# Side-chain replacements in a nanobody against a DUF4440 protein

A tryptophan on one strand of the target marks this site, where it meets both the framework and the CDR3 loop of a 119-residue nanobody. The target is a DUF4440 domain-containing protein from Actinomycetes. All structures and binding outcomes here are computed, and none has been checked by experiment.

Target sequence: MTTDIERLRRSFEQAELNADTGALQTLLADDFRSIGDQGYLLSKAQWIGKFADFAYLSLDSSDVEVCGYEHAAIVRYVQHSRSTWRGQRMAATTRVSQTWVEQAGGWRLAGIQFSTLDPAEVAG

Starting nanobody: QVQLQESGGGLVQAGGSLRLSCAASGTTISNYNMGWYRQAPGKQREWVAGISIDGFTAYADFVKGRFTISRDNAKNTVFLQMNSLKPEDTAVYYCNRIPSQFNLEPGPWGKGTQVTVSS

Modelled complex:
């Protein structure tokens, strides 16, 4: 179970890096929500739709922890991302929490939440 | 909550310069990638320039080489230096955060500041 969830986390990460909207349609639960670092809420359609103008350049994940339950798993990690929106480059360092749920037909990502890490705290 | 106050607009002849300011309150702009947008009458609001948290700048093709974005995090302020202004630069100018992996839309809009460039 932990190995399967870590594989799913990497598949999600790869789908984001490649803007693979087909893979994202399969990995995300129909009622998926993201919560941004300032509380902004996105639906599955909005999360996938962002790749029309947005692209990840790199995703470097560390300190990955998988906590498994009978029909759910919580994944936590630190991620440094580099990305672009219409040619504007940007970067972020966040602590991330993912909620995976077991559904008929397999595991789906039901939620992802971001908290921006203070640069001073990250550097310390 | 978050308030953005744009200023520095006005009437200027073609070829002239203006410096726009965006003072923010209710938030710390050093935590955001910030940008300037503009909207001419009857047109959609369009992105003009951006500056990332780590200082990387980018510009729309129609203003490249003429405009310079900067920020002063200590004053919680973003600036747009506009040189070699053309009549087609006439618009209301707004500042806001730019879309990111977290948020698809800019936040709430301020009133903006009118820039009018006469021929």
């Amino acid at each position: 179970m932990t190995t399967d969830i870590e594989r799913l986390r990497r598949s999600f990460e790869q789908a984001e890096l490649n803007a693979d909207t087909g893979a994202l349609q399969t990995l995300l639960a129909d009622d998926f929500r993201s919560i941004g670092d300032q509380g902004y809420l996105l639906s599955k359609a909005q999360w996938i739709g962002k790749f029309a103008d947005f692209a990840y350049l790199s995703l470097d994940s560390s300190d990955v922890e998988v906590c498994g339950y009978e029909h759910a798993a919580i994944v936590r990690y630190v991620q440094h991302s580099r990305s672009t929106w219409r040619g504007q480059r940007m970067a972020a360092t966040t602590r991330v929490s993912q909620t995976w749920v077991e559904q008929a037909g397999g595991w789906r990502l039901a939620g992802i939440q971001f908290s921006t890490l203070d640069p001073a705290e990250v550097a310390g | 909550q978050v308030q953005l106050q744009e200023s520095g607009g006005g009437l200027v002849q073609a070829g002239g310069s203006l410096r726009l300011s965006c003072a923010a309150s209710g938030t710390t702009i050093s935590n955001y990638n910030m940008g300037w947008y503009r909207q001419a009458p009857g047109k959609q609001r369009e992105w003009v320039a951006g500056i990332s948290i780590d200082g990387f700048t980018a510009y729309a093709d129609f203003v490249k080489g003429r405009f310079t974005i900067s920020r002063d995090n200590a004053k919680n302020t973003v600036f747009l230096q506009m040189n070699s202004l053309k009549p087609e630069d006439t618009a209301v100018y707004y500042c806001n955060r730019i879309p990111s992996q977290f948020n698809l839309e800019p936040g709430p809009w301020g009133k903006g500041t009118q820039v009018t460039v006469s021929s």

Numbering runs sequentially along each chain, not by an antibody scheme. Target residues are labelled as such, and all others belong to the binder. Each candidate derives from the current lead, initially the starting nanobody.

## Q101M

Q101 in CDR3 lies against target F54 and Y56, hydrogen-bonds to target Y56 and S81, and makes a backbone hydrogen bond to target K50. Carrying Q101M, the binder is predicted to be greatly impaired relative to the current lead. No reliable pose emerges. Methionine gives up the side-chain hydrogen bonds, but its long, unbranched shape could also be responsible.

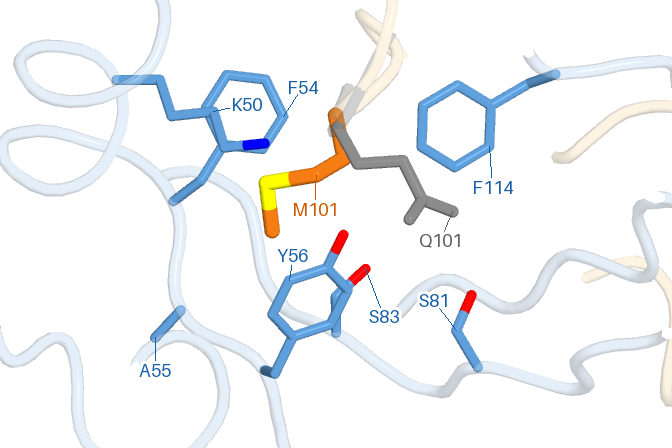
Q101M, with the old side chain in gray, the new one in orange, and target residues including F54, Y56 and S81 in blue. Throughout, dashed lines are the polar contacts of just the one model drawn; the text counts only contacts that most of the models share.

## F102W

F102 in CDR3 rests on target G36, D37, A92 and F114. Predicted binding with F102W worsens. Tryptophan keeps those partners and adds target T94, so the contacts do not explain the decline, although the larger ring may fit less comfortably.

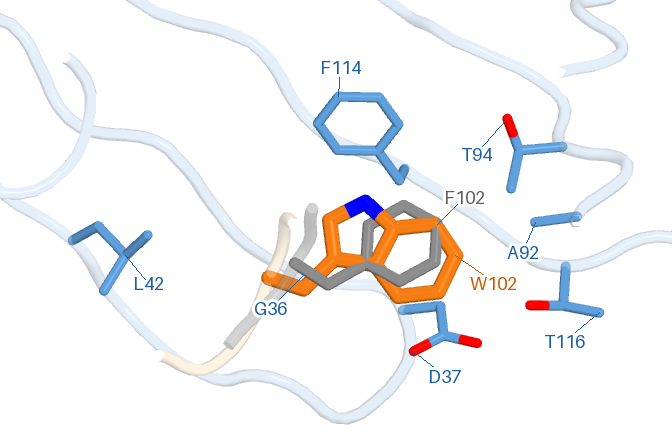
F102W among target G36, D37, A92, T94 and F114.

## F102Y

This candidate adds a hydroxyl to the same ring, beside target A92 and F114. The replacement sharply reduces predicted affinity, and the complex cannot be modelled with confidence. The hydroxyl may be buried without a hydrogen-bonding partner.

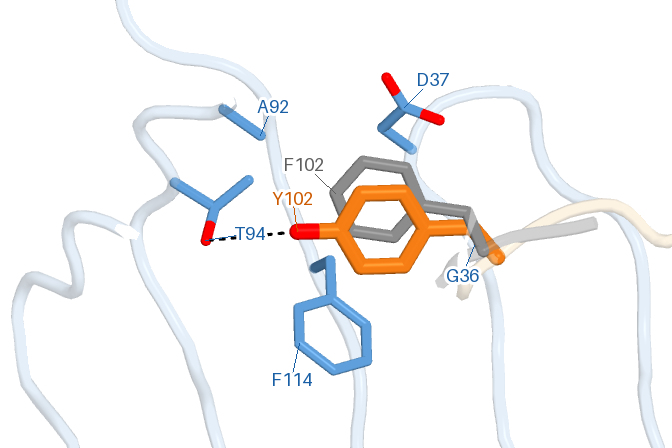
F102Y with target D37, A92, T94 and F114.

## F102Q and N103D

Glutamine replaces the ring that touches target F114, while aspartate replaces neighboring N103, which leans on target Y40. In the prediction, the pair seems to hurt binding. Neither new residue can be placed reliably. Lost aromatic packing is a plausible cause, but this candidate does not separate the two replacements.

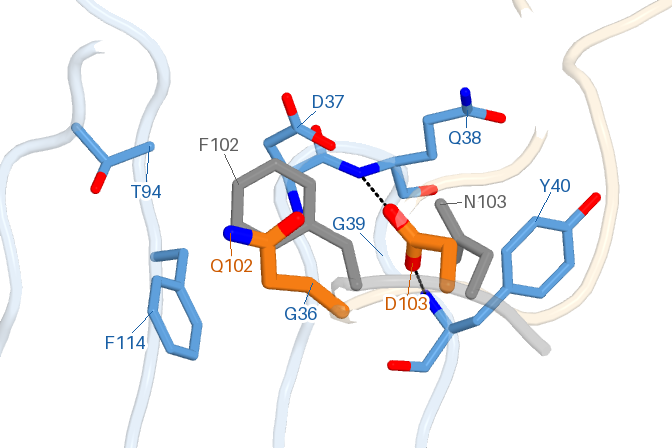
F102Q and N103D near target D37, Y40 and F114.

## A58L and L104D

A58 in CDR2 touches target Q88, and L104 in CDR3 sits against target L42, Q46 and K50. If A58L and L104D go ahead, the current lead is expected to remain much the better binder. The candidate has no dependable pose. A charge in place of nonpolar packing at 104, or crowding at 58, could account for this.

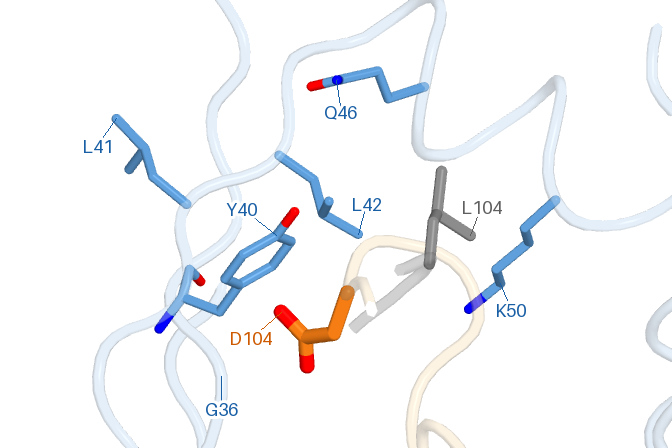
L104D, laid onto the earlier design's pose, beside target L42, Q46 and K50.

## Q101F

Phenylalanine replaces the glutamine that hydrogen-bonds to target Y56 and S81. As modelled, the Q101F variant looks like a far worse binder than the current lead. Its placement is uncertain, and a rigid ring may be too bulky beside target F54 and Y56.

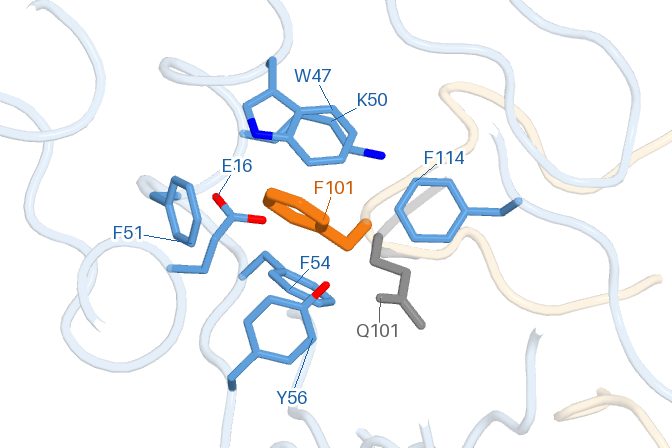
Q101F with target K50, F51, F54 and Y56.

## P99W and E105M

In CDR3, P99 contacts target W85, whereas E105 has no steady partner on the target. Carrying P99W and E105M, the binder is severely impaired in predicted binding. No trustworthy pose results. Proline restricts the backbone, so its loss may disturb the loop, though E105M could contribute.

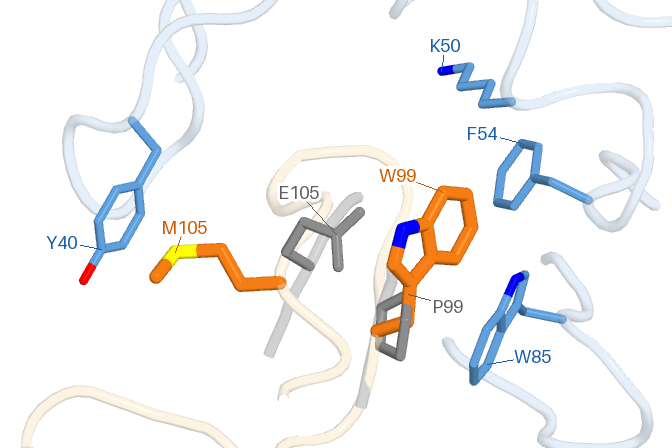
P99W and E105M near target Y40, K50, F54 and W85.

## D54E and I98L

D54 in CDR2 only grazes target A91, while I98 in CDR3 lies against target W85 and Q88. Predicted binding with D54E and I98L improves, and this candidate becomes the current lead.

E54 contacts target R82 and A91, forming a salt bridge with the arginine, and L98 meets target Q88 and M90. A58 gains a backbone hydrogen bond to target Q88, while S52 leaves target M90. Glutamate's extra methylene probably brings its charge within reach of the arginine, but neither replacement can be credited alone.

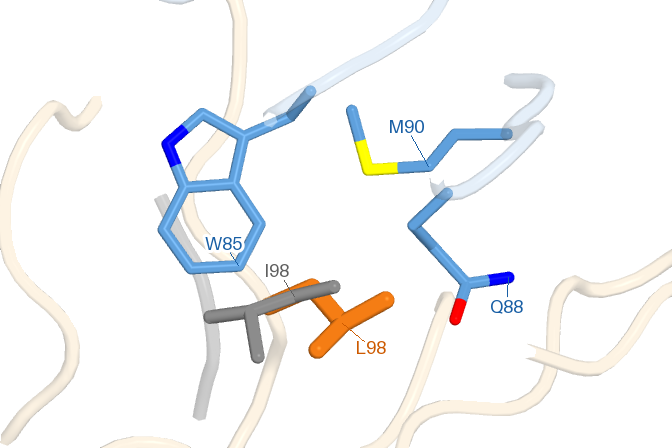
I98L beside target W85, Q88 and M90.

## E54H

Histidine replaces E54, which touches target A91 and pairs with target R82. The replacement greatly reduces computed affinity and leaves the pose unresolved. Histidine lacks the negative charge, which suggests that the salt bridge matters.

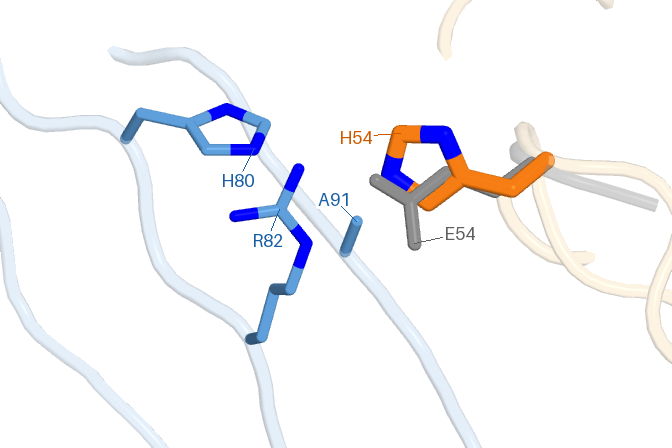
E54H, laid onto the earlier design's pose, near target H80, R82 and A91.

## P99I and L104Y

P99 rests on target W85, and L104 on target L42, Q46 and K50. Together, P99I and L104Y seem to hurt predicted binding badly. No convincing complex forms. Either a looser loop or an oversized ring at 104 could be the cause.

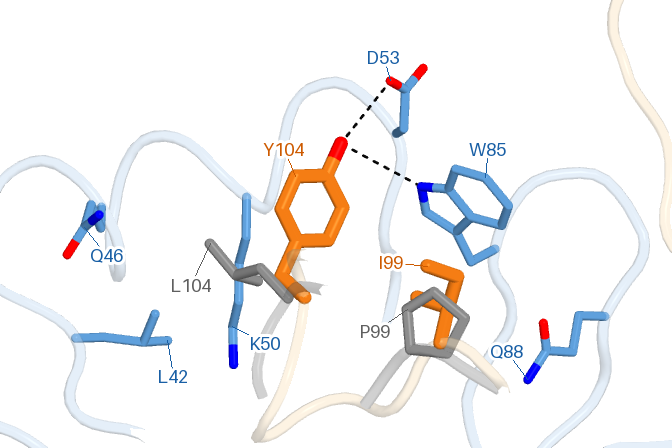
L104Y and P99I with target L42, Q46, K50 and W85.

## F56N

F56 in CDR2 lies against target R89 and makes a backbone hydrogen bond to target Q88. If F56N goes ahead, the current lead is predicted to be the better binder by a wide margin. The candidate cannot be positioned reliably, perhaps because a small amide cannot cover the arginine as an aromatic face does.

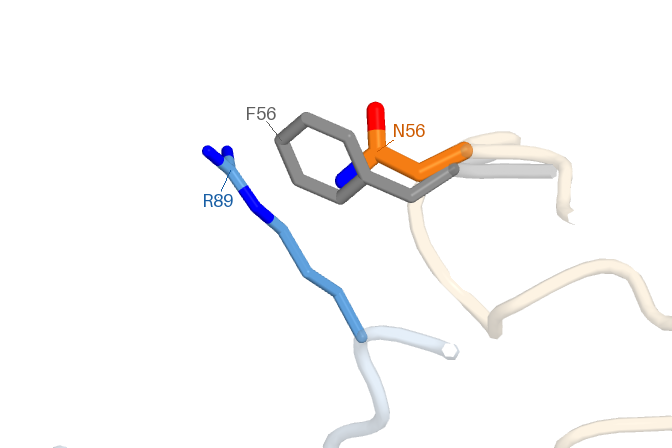
F56N, laid onto the earlier design's pose, beside target R89.

## N103D

Aspartate again replaces N103, next to target Y40, this time with F102 intact. The modelled variant looks like a better binder than the current lead and takes its place.

D103 sits near the like charge of target D37, which would ordinarily be unfavorable. Elsewhere, Y32 in CDR1 gains a hydrogen bond to target D37, and G50 in CDR2 gains a backbone hydrogen bond to target Q88. The benefit may therefore be indirect.

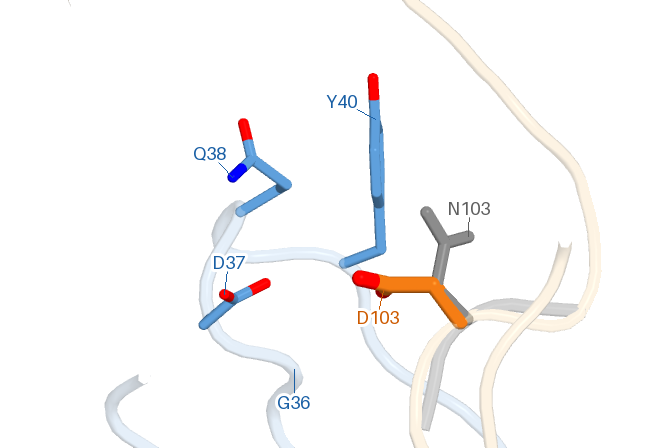
N103D among target G36, D37, Q38 and Y40.

## G50N and I51S

G50 makes its backbone hydrogen bond to target Q88, which I51 merely brushes. Carrying G50N and I51S, the binder is predicted to be strongly impaired.

N50 touches and hydrogen-bonds to target Q88, while S51 makes no lasting contact. F56 and A58 lose their backbone bonds to target Q88, and framework W47 moves from target W85 to that glutamine. These losses likely outweigh new packing by F102 and D103.

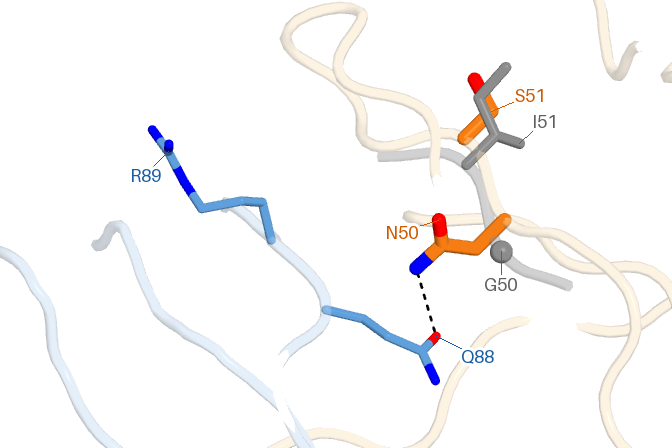
G50N and I51S beside target Q88 and R89.

## D103S

Serine replaces D103, whose charge lies close to target D37. Computed binding with D103S improves, making this the current lead.

S103 rests on target Y40, and R97 in CDR3 gains a hydrogen bond to that tyrosine. Y32 trades target D37 and T116 for target Q38, while N33 loses a hydrogen bond to the backbone of target A91. Relief of charge repulsion may help in this pose, although several contacts change together.

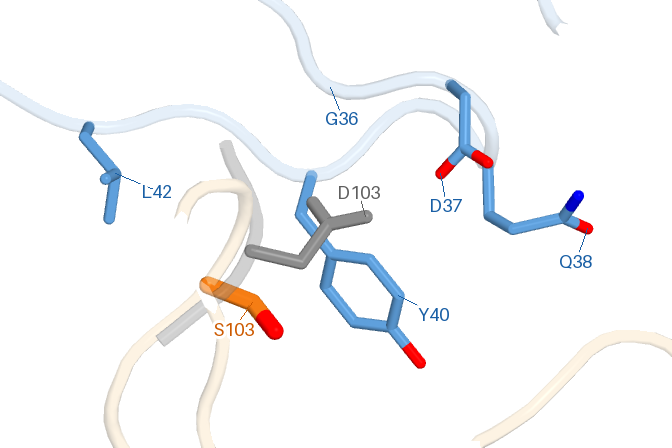
D103S with target D37, Q38 and Y40.

## Q101L and S103D

Q101 still hydrogen-bonds to target Y56 and S81, and S103 touches target Y40. In the prediction, Q101L with S103D seems to help binding, and both replacements pass into the current lead.

The pose shifts. L101 keeps the backbone bond to target K50 and nestles against target K50, F54 and Y56, so glutamine's side-chain bonds are dispensable here. D103 remains near the charge of target D37 but now hydrogen-bonds to the backbone of target D37, Q38 and Y40. In CDR1, N31 reaches target D118, Y32 returns from target Q38 to target T116, and N33 regains target A91. R97 loses its bond to target Y40.

Leucine may fit where methionine and phenylalanine do not, and the backbone bonds may offset aspartate's repulsion. Those earlier candidates have different backgrounds, however, and the gain belongs to the pair.

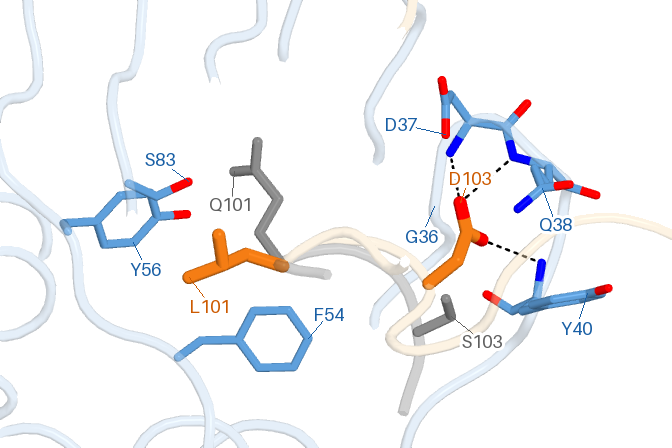
Q101L and S103D with target D37, Q38, Y40, F54 and Y56.

## P106Y

P106 in CDR3 makes a backbone hydrogen bond to target Y40. If P106Y goes ahead, the current lead is expected to stay the better binder. Y106 loses that bond and only skims target Q38, Y40 and W85, suggesting that proline holds the backbone in a useful position.

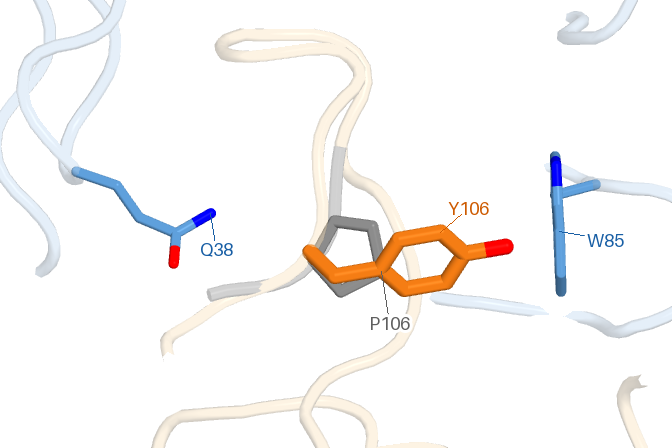
P106Y near target Q38 and W85.

## N33V and D103N

N33 touches target M90 and bonds to the backbone of target A91, while D103 bonds to the backbone of target D37, Q38 and Y40. As computed, the variant with N33V and D103N looks like a much worse binder than the current lead. Its pose is undetermined. Valine has no side-chain hydrogen-bonding group, and asparagine is a weaker acceptor than aspartate, so either may contribute.

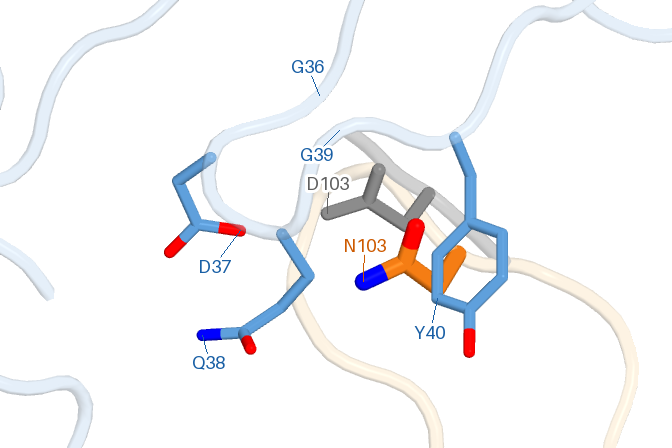
D103N beside target G36, D37, Q38, G39 and Y40.

## L104I

L104 now lies against target L42, K50 and F54. The L104I replacement reduces predicted affinity. Isoleucine keeps target L42 and F54 but loses target K50, and the backbone bond from G50 to target Q88 also disappears. Branching closer to the backbone probably suits this surface less well.

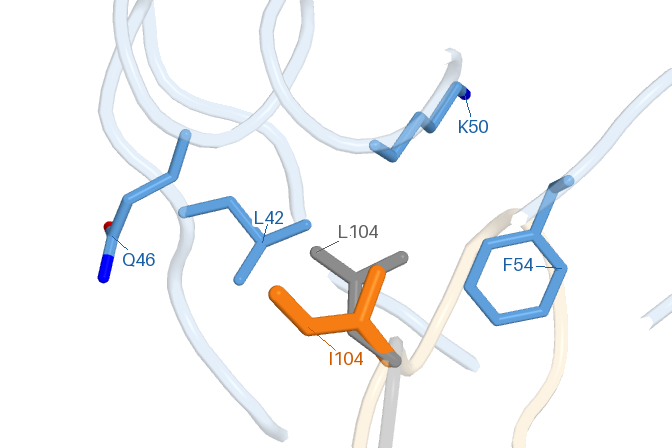
L104I with target L42, Q46, K50 and F54.

## The resulting design

The best design carries D54E, I98L, Q101L and N103D relative to the start. It is predicted to bind far better than the starting nanobody, and its interface is modelled with confidence.

Final sequence: QVQLQESGGGLVQAGGSLRLSCAASGTTISNYNMGWYRQAPGKQREWVAGISIEGFTAYADFVKGRFTISRDNAKNTVFLQMNSLKPEDTAVYYCNRLPSLFDLEPGPWGKGTQVTVSS

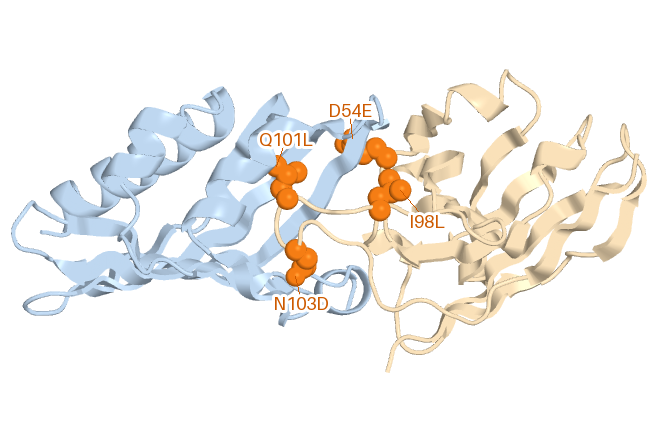
The whole final complex, with the target in pale blue, the binder in pale orange, and side chains that differ from the start as orange spheres.

## What the target wants from a binder

The predictions favor a CDR3 with closely fitted nonpolar side chains: phenylalanine at 102 against target A92, T94 and F114, and leucines at 101 and 104 around target K50 and F54. Aspartate at 103 is favored alongside L101, where it bonds to the target backbone; with Q101, serine does better. The predictions also favor keeping proline at 106 and probably at 99, which is changed only in paired replacements.

On the CDR2 side, the favored arrangement has glutamate at 54 paired with target R82, accompanied by L98, and an aromatic ring at 56 against target R89. G50, F56 and A58 make backbone hydrogen bonds to target Q88.

The predictions argue against methionine or phenylalanine at 101, larger or more polar rings at 102, isoleucine at 104, removing the charge at 54 or the ring at 56, and disturbing the backbone bonds to target Q88.